# Side-chain chemistry at a minibinder interface with an Hpt domain

A helical surface that mixes hydrophobic patches with hydroxyl, amide and charged groups poses a chemical problem: a binder must cover the former without stripping the latter of water and leaving them unpartnered. The target here, an Hpt domain-containing protein from an unclassified Arthrobacter, presents such a surface to an 89-residue minibinder. All structures and outcomes below are computational predictions, untested by experiment.

Target sequence: MVVHVGRTAAATFASNFLALLQDRLTQVQTALGTANLAAALGAVLSLKTSSAMVGAEQLTRYCTGLEKELREGRIPNADALPRIAADLRPALTDVLASMPPDADG

Starting binder: MKFEDAKKLGFNVEVKEKEDKVIVILENEKGKKALIAELDGDGKYTFSFYDAKEEDGEIKFPKAKVPMTKEEALNVLEDNIEFFVLDLL

The predicted pose of the binder on its target:
Amino acid sequence: MVVHVGRTAAATFASNFLALLQDRLTQVQTALGTANLAAALGAVLSLKTSSAMVGAEQLTRYCTGLEKELREGRIPNADALPRIAADLRPALTDVLASMPPDADG
Amino acid sequence: MKFEDAKKLGFNVEVKEKEDKVIVILENEKGKKALIAELDGDGKYTFSFYDAKEEDGEIKFPKAKVPMTKEEALNVLEDNIEFFVLDLL
């Protein structure tokens, strides 16, 4: 009998992304508020990468804009970041809630 | 979290840096994950994450393709190990 592996790996990653999202947002906002360009770029790249992995296209594009300004030595305006993240939470939560349970369970 | 934080939690963490690739291997008694950033022909790093313990192949996570330097890619890999530490604890 072949053991069926569910598709929980992608769902688990997305769930962990949501669990860590506020900390990642705080890291970006703190670095921007203290004008620490290197820390801000690192935090933005990490958020951009994980958001791309969960398919959060709007957040990924927003982070790309932040990244460009930081690489040019400017402190970007990230005022829309909390709203974009707030829109993302229910959308991703709904996707996770609609996923069927593992058929072997 | 940082590599040292994962080591304090009982993980073995191995970092391999090559000219066009950075590999982080995260392992404990429950499993082994490989986090890879590989430079492609258009100057972007493709991020791929694998579960190497449980099957003949890999569990496929979504991939991300992001322009950055190798040092930046290593930092992104380090920042993202926490996603898999949560799976293995």
């Amino acid at each position: 009998m072949v053991v069926h592996v569910g598709r929980t790996a992608a769902a688990t990653f997305a769930s962990n992304f949501l669990a860590l999202l506020q900390d990642r947002l705080t890291q970006v906002q703190t670095a921007l508020g203290t004008a620490n360009l290197a820390a801000a770029l690192g935090a933005v790249l990490s958020l951009k990468t994980s958001s791309a992995m969960v398919g959060a296209e709007q957040l990924t594009r927003y982070c790309t804009g932040l990244e460009k300004e930081l690489r040019e030595g400017r402190i970007p305006n990230a005022d829309a970041l909390p709203r974009i993240a707030a829109d993302l939470r229910p959308a991703l939560t709904d996707v996770l809630a609609s996923m069927p349970p593992d058929a072997d369970g | 979290m940082k590599f040292e934080d994962a080591k304090k939690l009982g993980f073995n963490v191995e970092v391999k840096e090559k000219e066009d690739k950075v590999i982080v291997i995260l392992e404990n008694e429950k499993g082994k994950k490989a986090l890879i950033a590989e430079l492609d022909g258009d100057g972007k790093y493709t991020f791929s994450f694998y579960d190497a313990k449980e099957e003949d192949g890999e569990i496929k996570f979504p991939k991300a393709k992001v322009p950055m330097t190798k040092e930046e890619a290593l930092n992104v890999l380090e920042d993202n190990i926490e996603f898999f530490v949560l799976d293995l604890l």

Each mutant carries one substitution in the binder and is compared with the incumbent, the best design up to that point.

## The loop and the edge of helix 2

The first mutant changes P to S at position 62, a loop site that rests on the target's M53. Predicted affinity is essentially unchanged, and the starting design remains the incumbent. Serine keeps the contact and adds a hydrogen bond to the M53 backbone, perhaps worth little more than the bond to water it replaces.

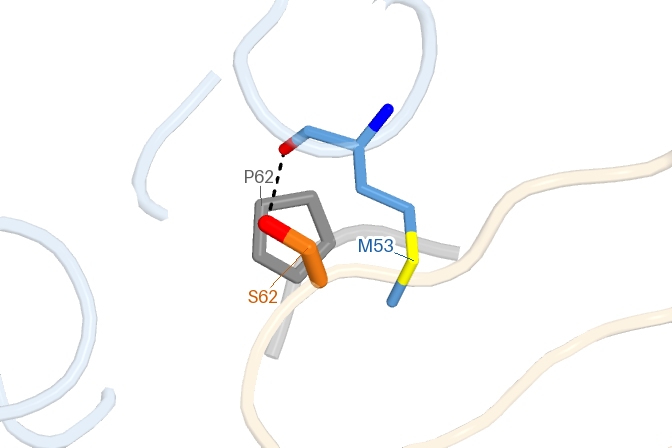
P to S at position 62 beside target M53, with the old side chain in gray, the new one in orange and target residues in blue. Here and below, any dashes link polar atoms that lie close in one sampled model; the text counts only contacts that most of the models share.

P to L at position 62 puts a larger hydrocarbon in place of the same proline. The substitution is predicted to be tolerated, without gain. Leucine also lies against M53, suggesting that this contact demands no particular shape.

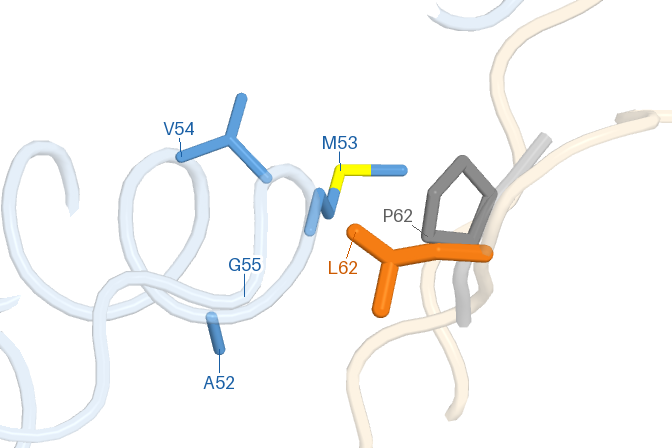
P to L at position 62, with target A52, M53, V54 and G55.

In helix 2, N to Q at position 75 lengthens an amide that only grazes the target's S46. The mutant is level with the incumbent by the score. Glutamine brushes both G42 and S46, probably too lightly to matter.

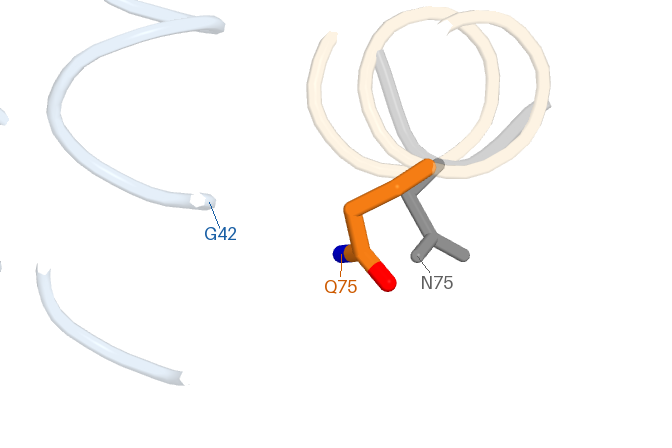
N to Q at position 75, with target G42.

## Strand 5

V to K at position 66 replaces a strand residue that packs against the target's K48. Predicted affinity is far lower. The model cannot place this mutant on the target with confidence, so its contacts are unknown; repulsion between the new lysine and K48 is a plausible cause.

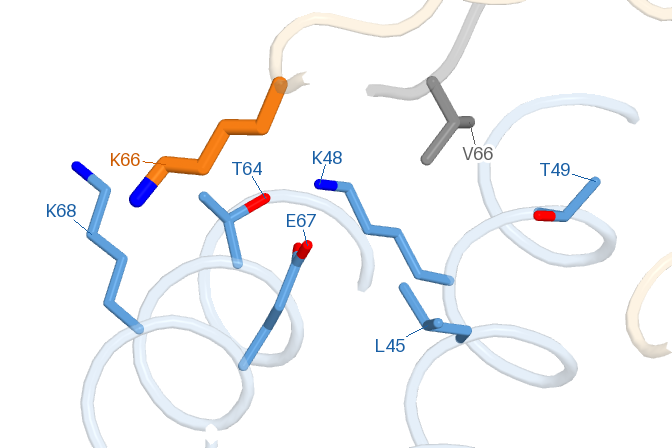
V to K at position 66, laid onto the earlier design's pose, with target residues including L45, K48 and T49.

V to I at position 66 enlarges that valine beside K48 by one carbon. This mutant is superior by the score and becomes the incumbent. Isoleucine packs against the target's T49 as well as K48, while in the loop the binder's F61 gains target A10 and P62 slips away from M53. A branched hydrocarbon suits a strand, and the larger one probably covers the nonpolar parts of K48 and T49 more fully.

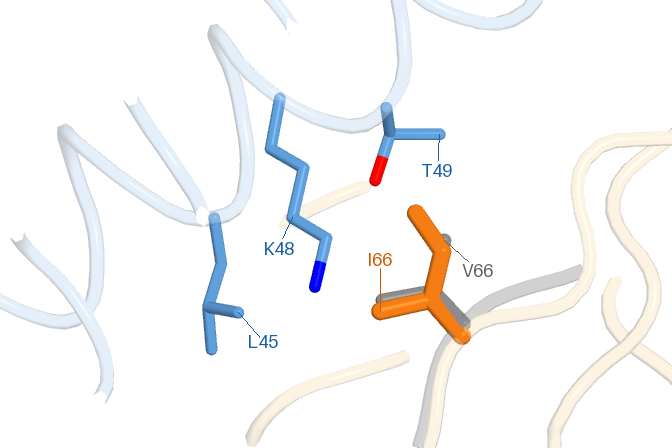
V to I at position 66, with target L45, K48 and T49.

## The middle of helix 2

D to Q at position 79 alters a residue that packs on and hydrogen-bonds to the target's S46, and whose backbone bonds to target R24. Predicted affinity hardly moves. Glutamine keeps the packing and the backbone bond but trades the S46 hydrogen bond for one to target Q27, apparently an even exchange. The binder's F61 also loses target F13.

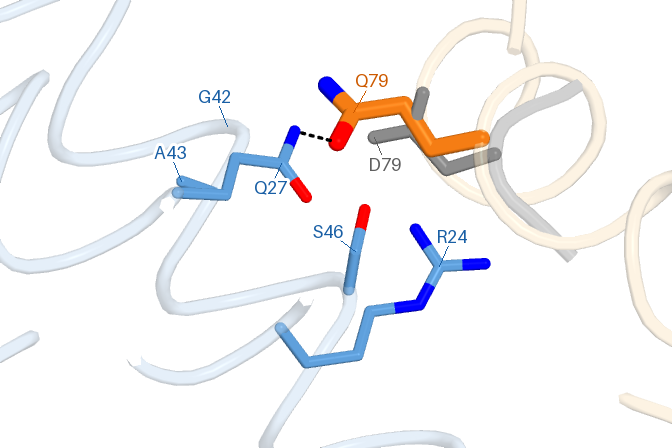
D to Q at position 79, with target residues including R24, Q27 and S46.

F to D at position 83 replaces a ring nestled among the target's F13, N16, F17, L20, R24 and S50, at a site whose backbone also bonds to N16. The substitution is predicted to be severely damaging. Aspartate touches only N16 and L20, the backbone bond disappears, and the binder's E82 and L86 lose their packing too. A short, charged group is probably costly to bury in this largely hydrophobic hollow.

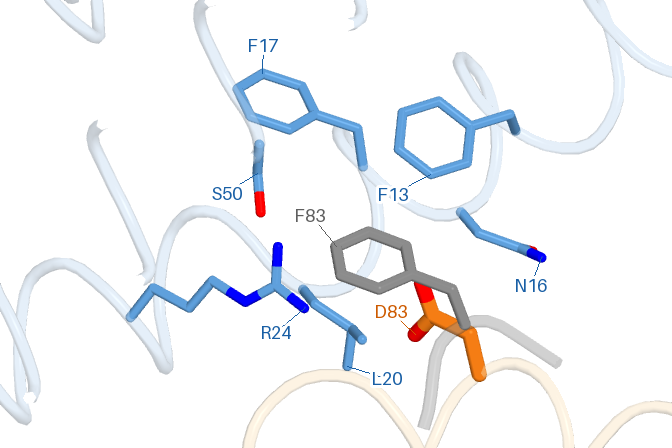
F to D at position 83, with target F13, N16, F17, L20, R24 and S50.

F to Q at position 83 exchanges the same ring for a neutral amide. By the score, mutant and incumbent are about equal. Glutamine retains F13, N16, L20 and the backbone bond, and the binder's P62 regains M53. An aromatic ring thus appears dispensable, which points to charge or short reach as aspartate's difficulty.

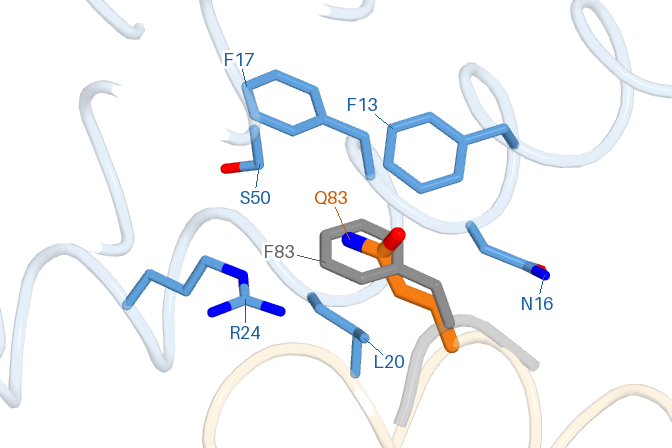
F to Q at position 83, with target F13, N16, F17, L20, R24 and S50.

## The loop, strand 4 and the start of helix 2

P to A at position 62 replaces a proline that, in the incumbent, only skims the target's M53. The change is predicted to be neutral. Alanine makes no persistent target contact, further evidence that this position contributes little.

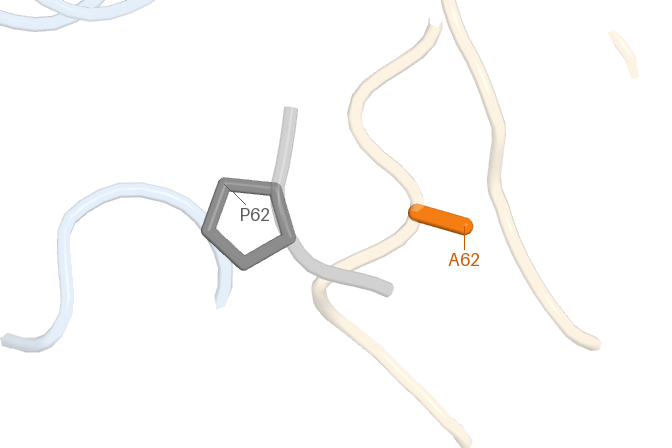
P to A at position 62, with the old binder laid onto the new pose and no target residue near enough to be drawn.

E to D at position 72 shortens a side chain that lies against the target's L45 and forms a salt bridge with its R71. The mutant is inferior by the score. Both interactions survive, so the contacts alone do not explain the loss; the shorter chain may make them with poorer geometry.

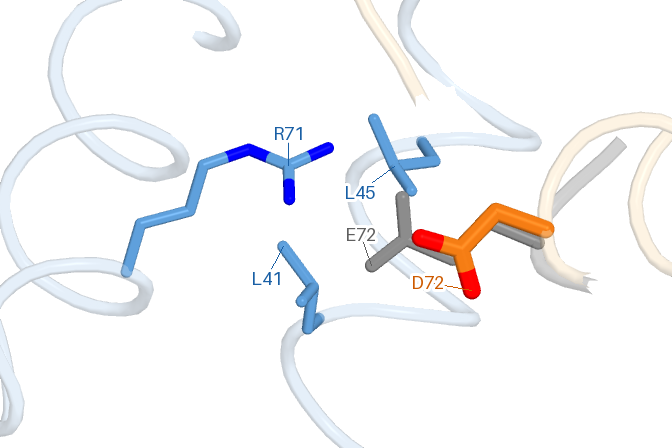
E to D at position 72, with target L41, L45 and R71.

On strand 4, F to L at position 47 removes a ring that packs against the target's T49. This is predicted to be tolerated. Leucine only grazes T49 and M53, and the binder's I66 loses T49. The binder's P62 and A64 take over from F61 against M53, a rearrangement that may offset the lost packing.

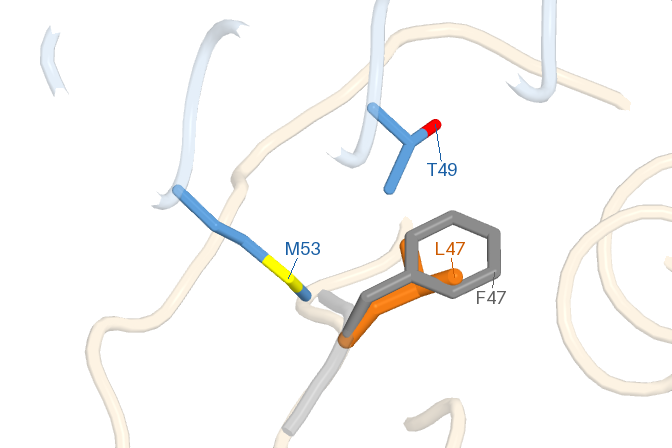
F to L at position 47, with target T49 and M53.

K to I at position 60 changes a loop residue in glancing contact with the target's V5. Predicted affinity stays about the same. Isoleucine comes no more firmly against V5, so its hydrophobicity probably goes unused.

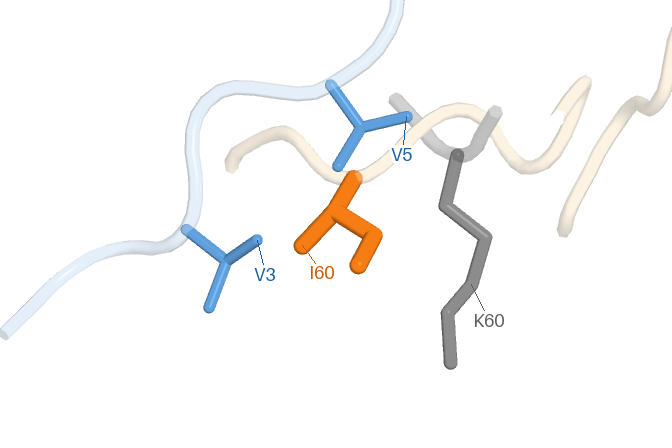
K to I at position 60, with target V3 and V5.

E to A at position 72 reduces the glutamate that engages target L45 and R71 to a methyl group. The mutant is far inferior by the score. The salt bridge is gone and L45 is scarcely touched; elsewhere, the binder's F47 gains M53 and F61 loses target A9. Taken with the aspartate result, this suggests that both charge and length matter here.

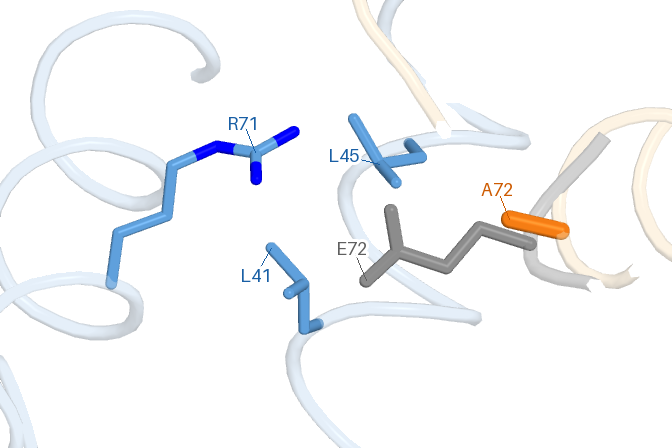
E to A at position 72, with target L41, L45 and R71.

## The polar positions of helix 2

N to D at position 80 adds charge to a residue in light contact with the target's R24, S46 and S50. The substitution is predicted to be advantageous, and the mutant becomes the incumbent, retaining I66. Aspartate merely grazes R24, and the binder's F61 loses F13 and M53, so packing does not account for the gain. Electrostatic attraction to R24 is a reasonable inference, although D80 forms no salt bridge.

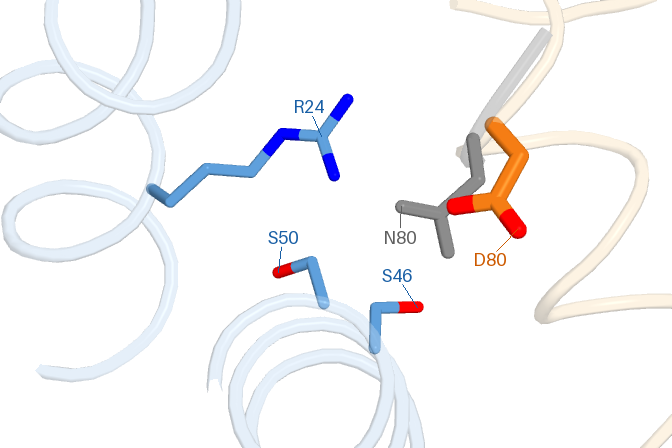
N to D at position 80, with target R24, S46 and S50.

N to Q at position 75 is now tested in this background, where the asparagine still just brushes target S46. Predicted affinity is little altered. Glutamine this time packs against G42 and hydrogen-bonds to S46, but the cost of ordering and desolvating a flexible amide may cancel the benefit.

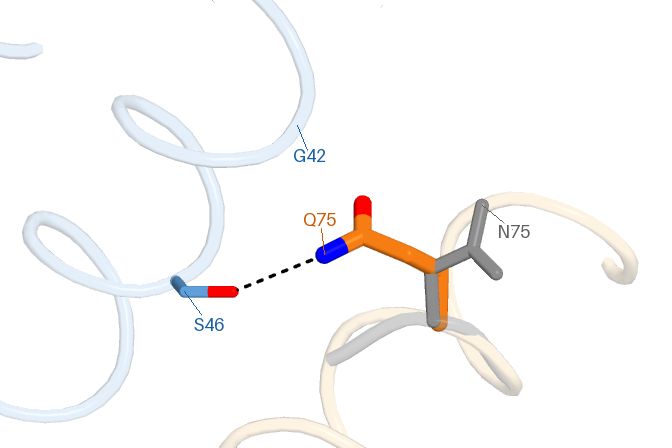
N to Q at position 75, with target G42 and S46.

D to R at position 87 reverses the charge of a residue hydrogen-bonded to the target's N16. Predicted affinity is lower, and the incumbent stands. Arginine touches N16 without bonding to it, while the binder's F83 loses F17 and R24, and L86 loses N16. The bulkier side chain probably both forfeits the bond and unsettles its neighbors.

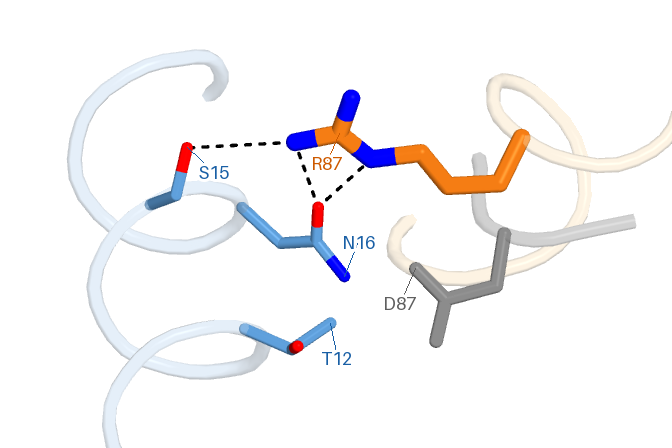
D to R at position 87, with target T12, S15 and N16.

## What the target asks of a binder

The best design combines V to I at position 66 with N to D at position 80. It is far superior to the starting design by the score, and its interface is predicted with confidence.

Final binder: MKFEDAKKLGFNVEVKEKEDKVIVILENEKGKKALIAELDGDGKYTFSFYDAKEEDGEIKFPKAKIPMTKEEALNVLEDDIEFFVLDLL

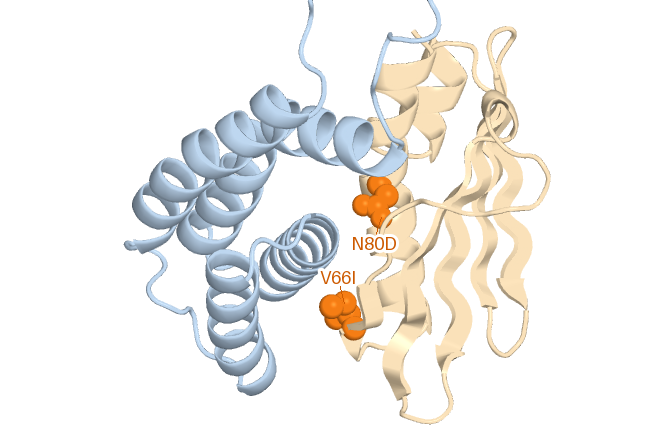
The final complex, with the target in pale blue, the binder in pale orange and the side chains that differ from the start as orange spheres.

Helix 2 carries most of the modelled interface, supported by the strands. The predictions favor glutamate at binder position 72, reaching over target L45 to R71, and isoleucine at 66, against target K48 and T49. They favor aspartate at 80, near target R24, and at 87, bonded to target N16. Position 83 suits a sizeable uncharged side chain, phenylalanine or glutamine, beside target F13 and L20. The binder's F49, V76, E82 and L86 also make contacts, including a salt bridge from E82 to R24, but these positions are untested.

Binder positions 47, 60, 62, 75 and 79 accept the substitutions tried without predicted gain, even where a new hydrogen bond forms. The predictions argue against lysine at 66, a shorter side chain at 72, aspartate at 83 and arginine at 87.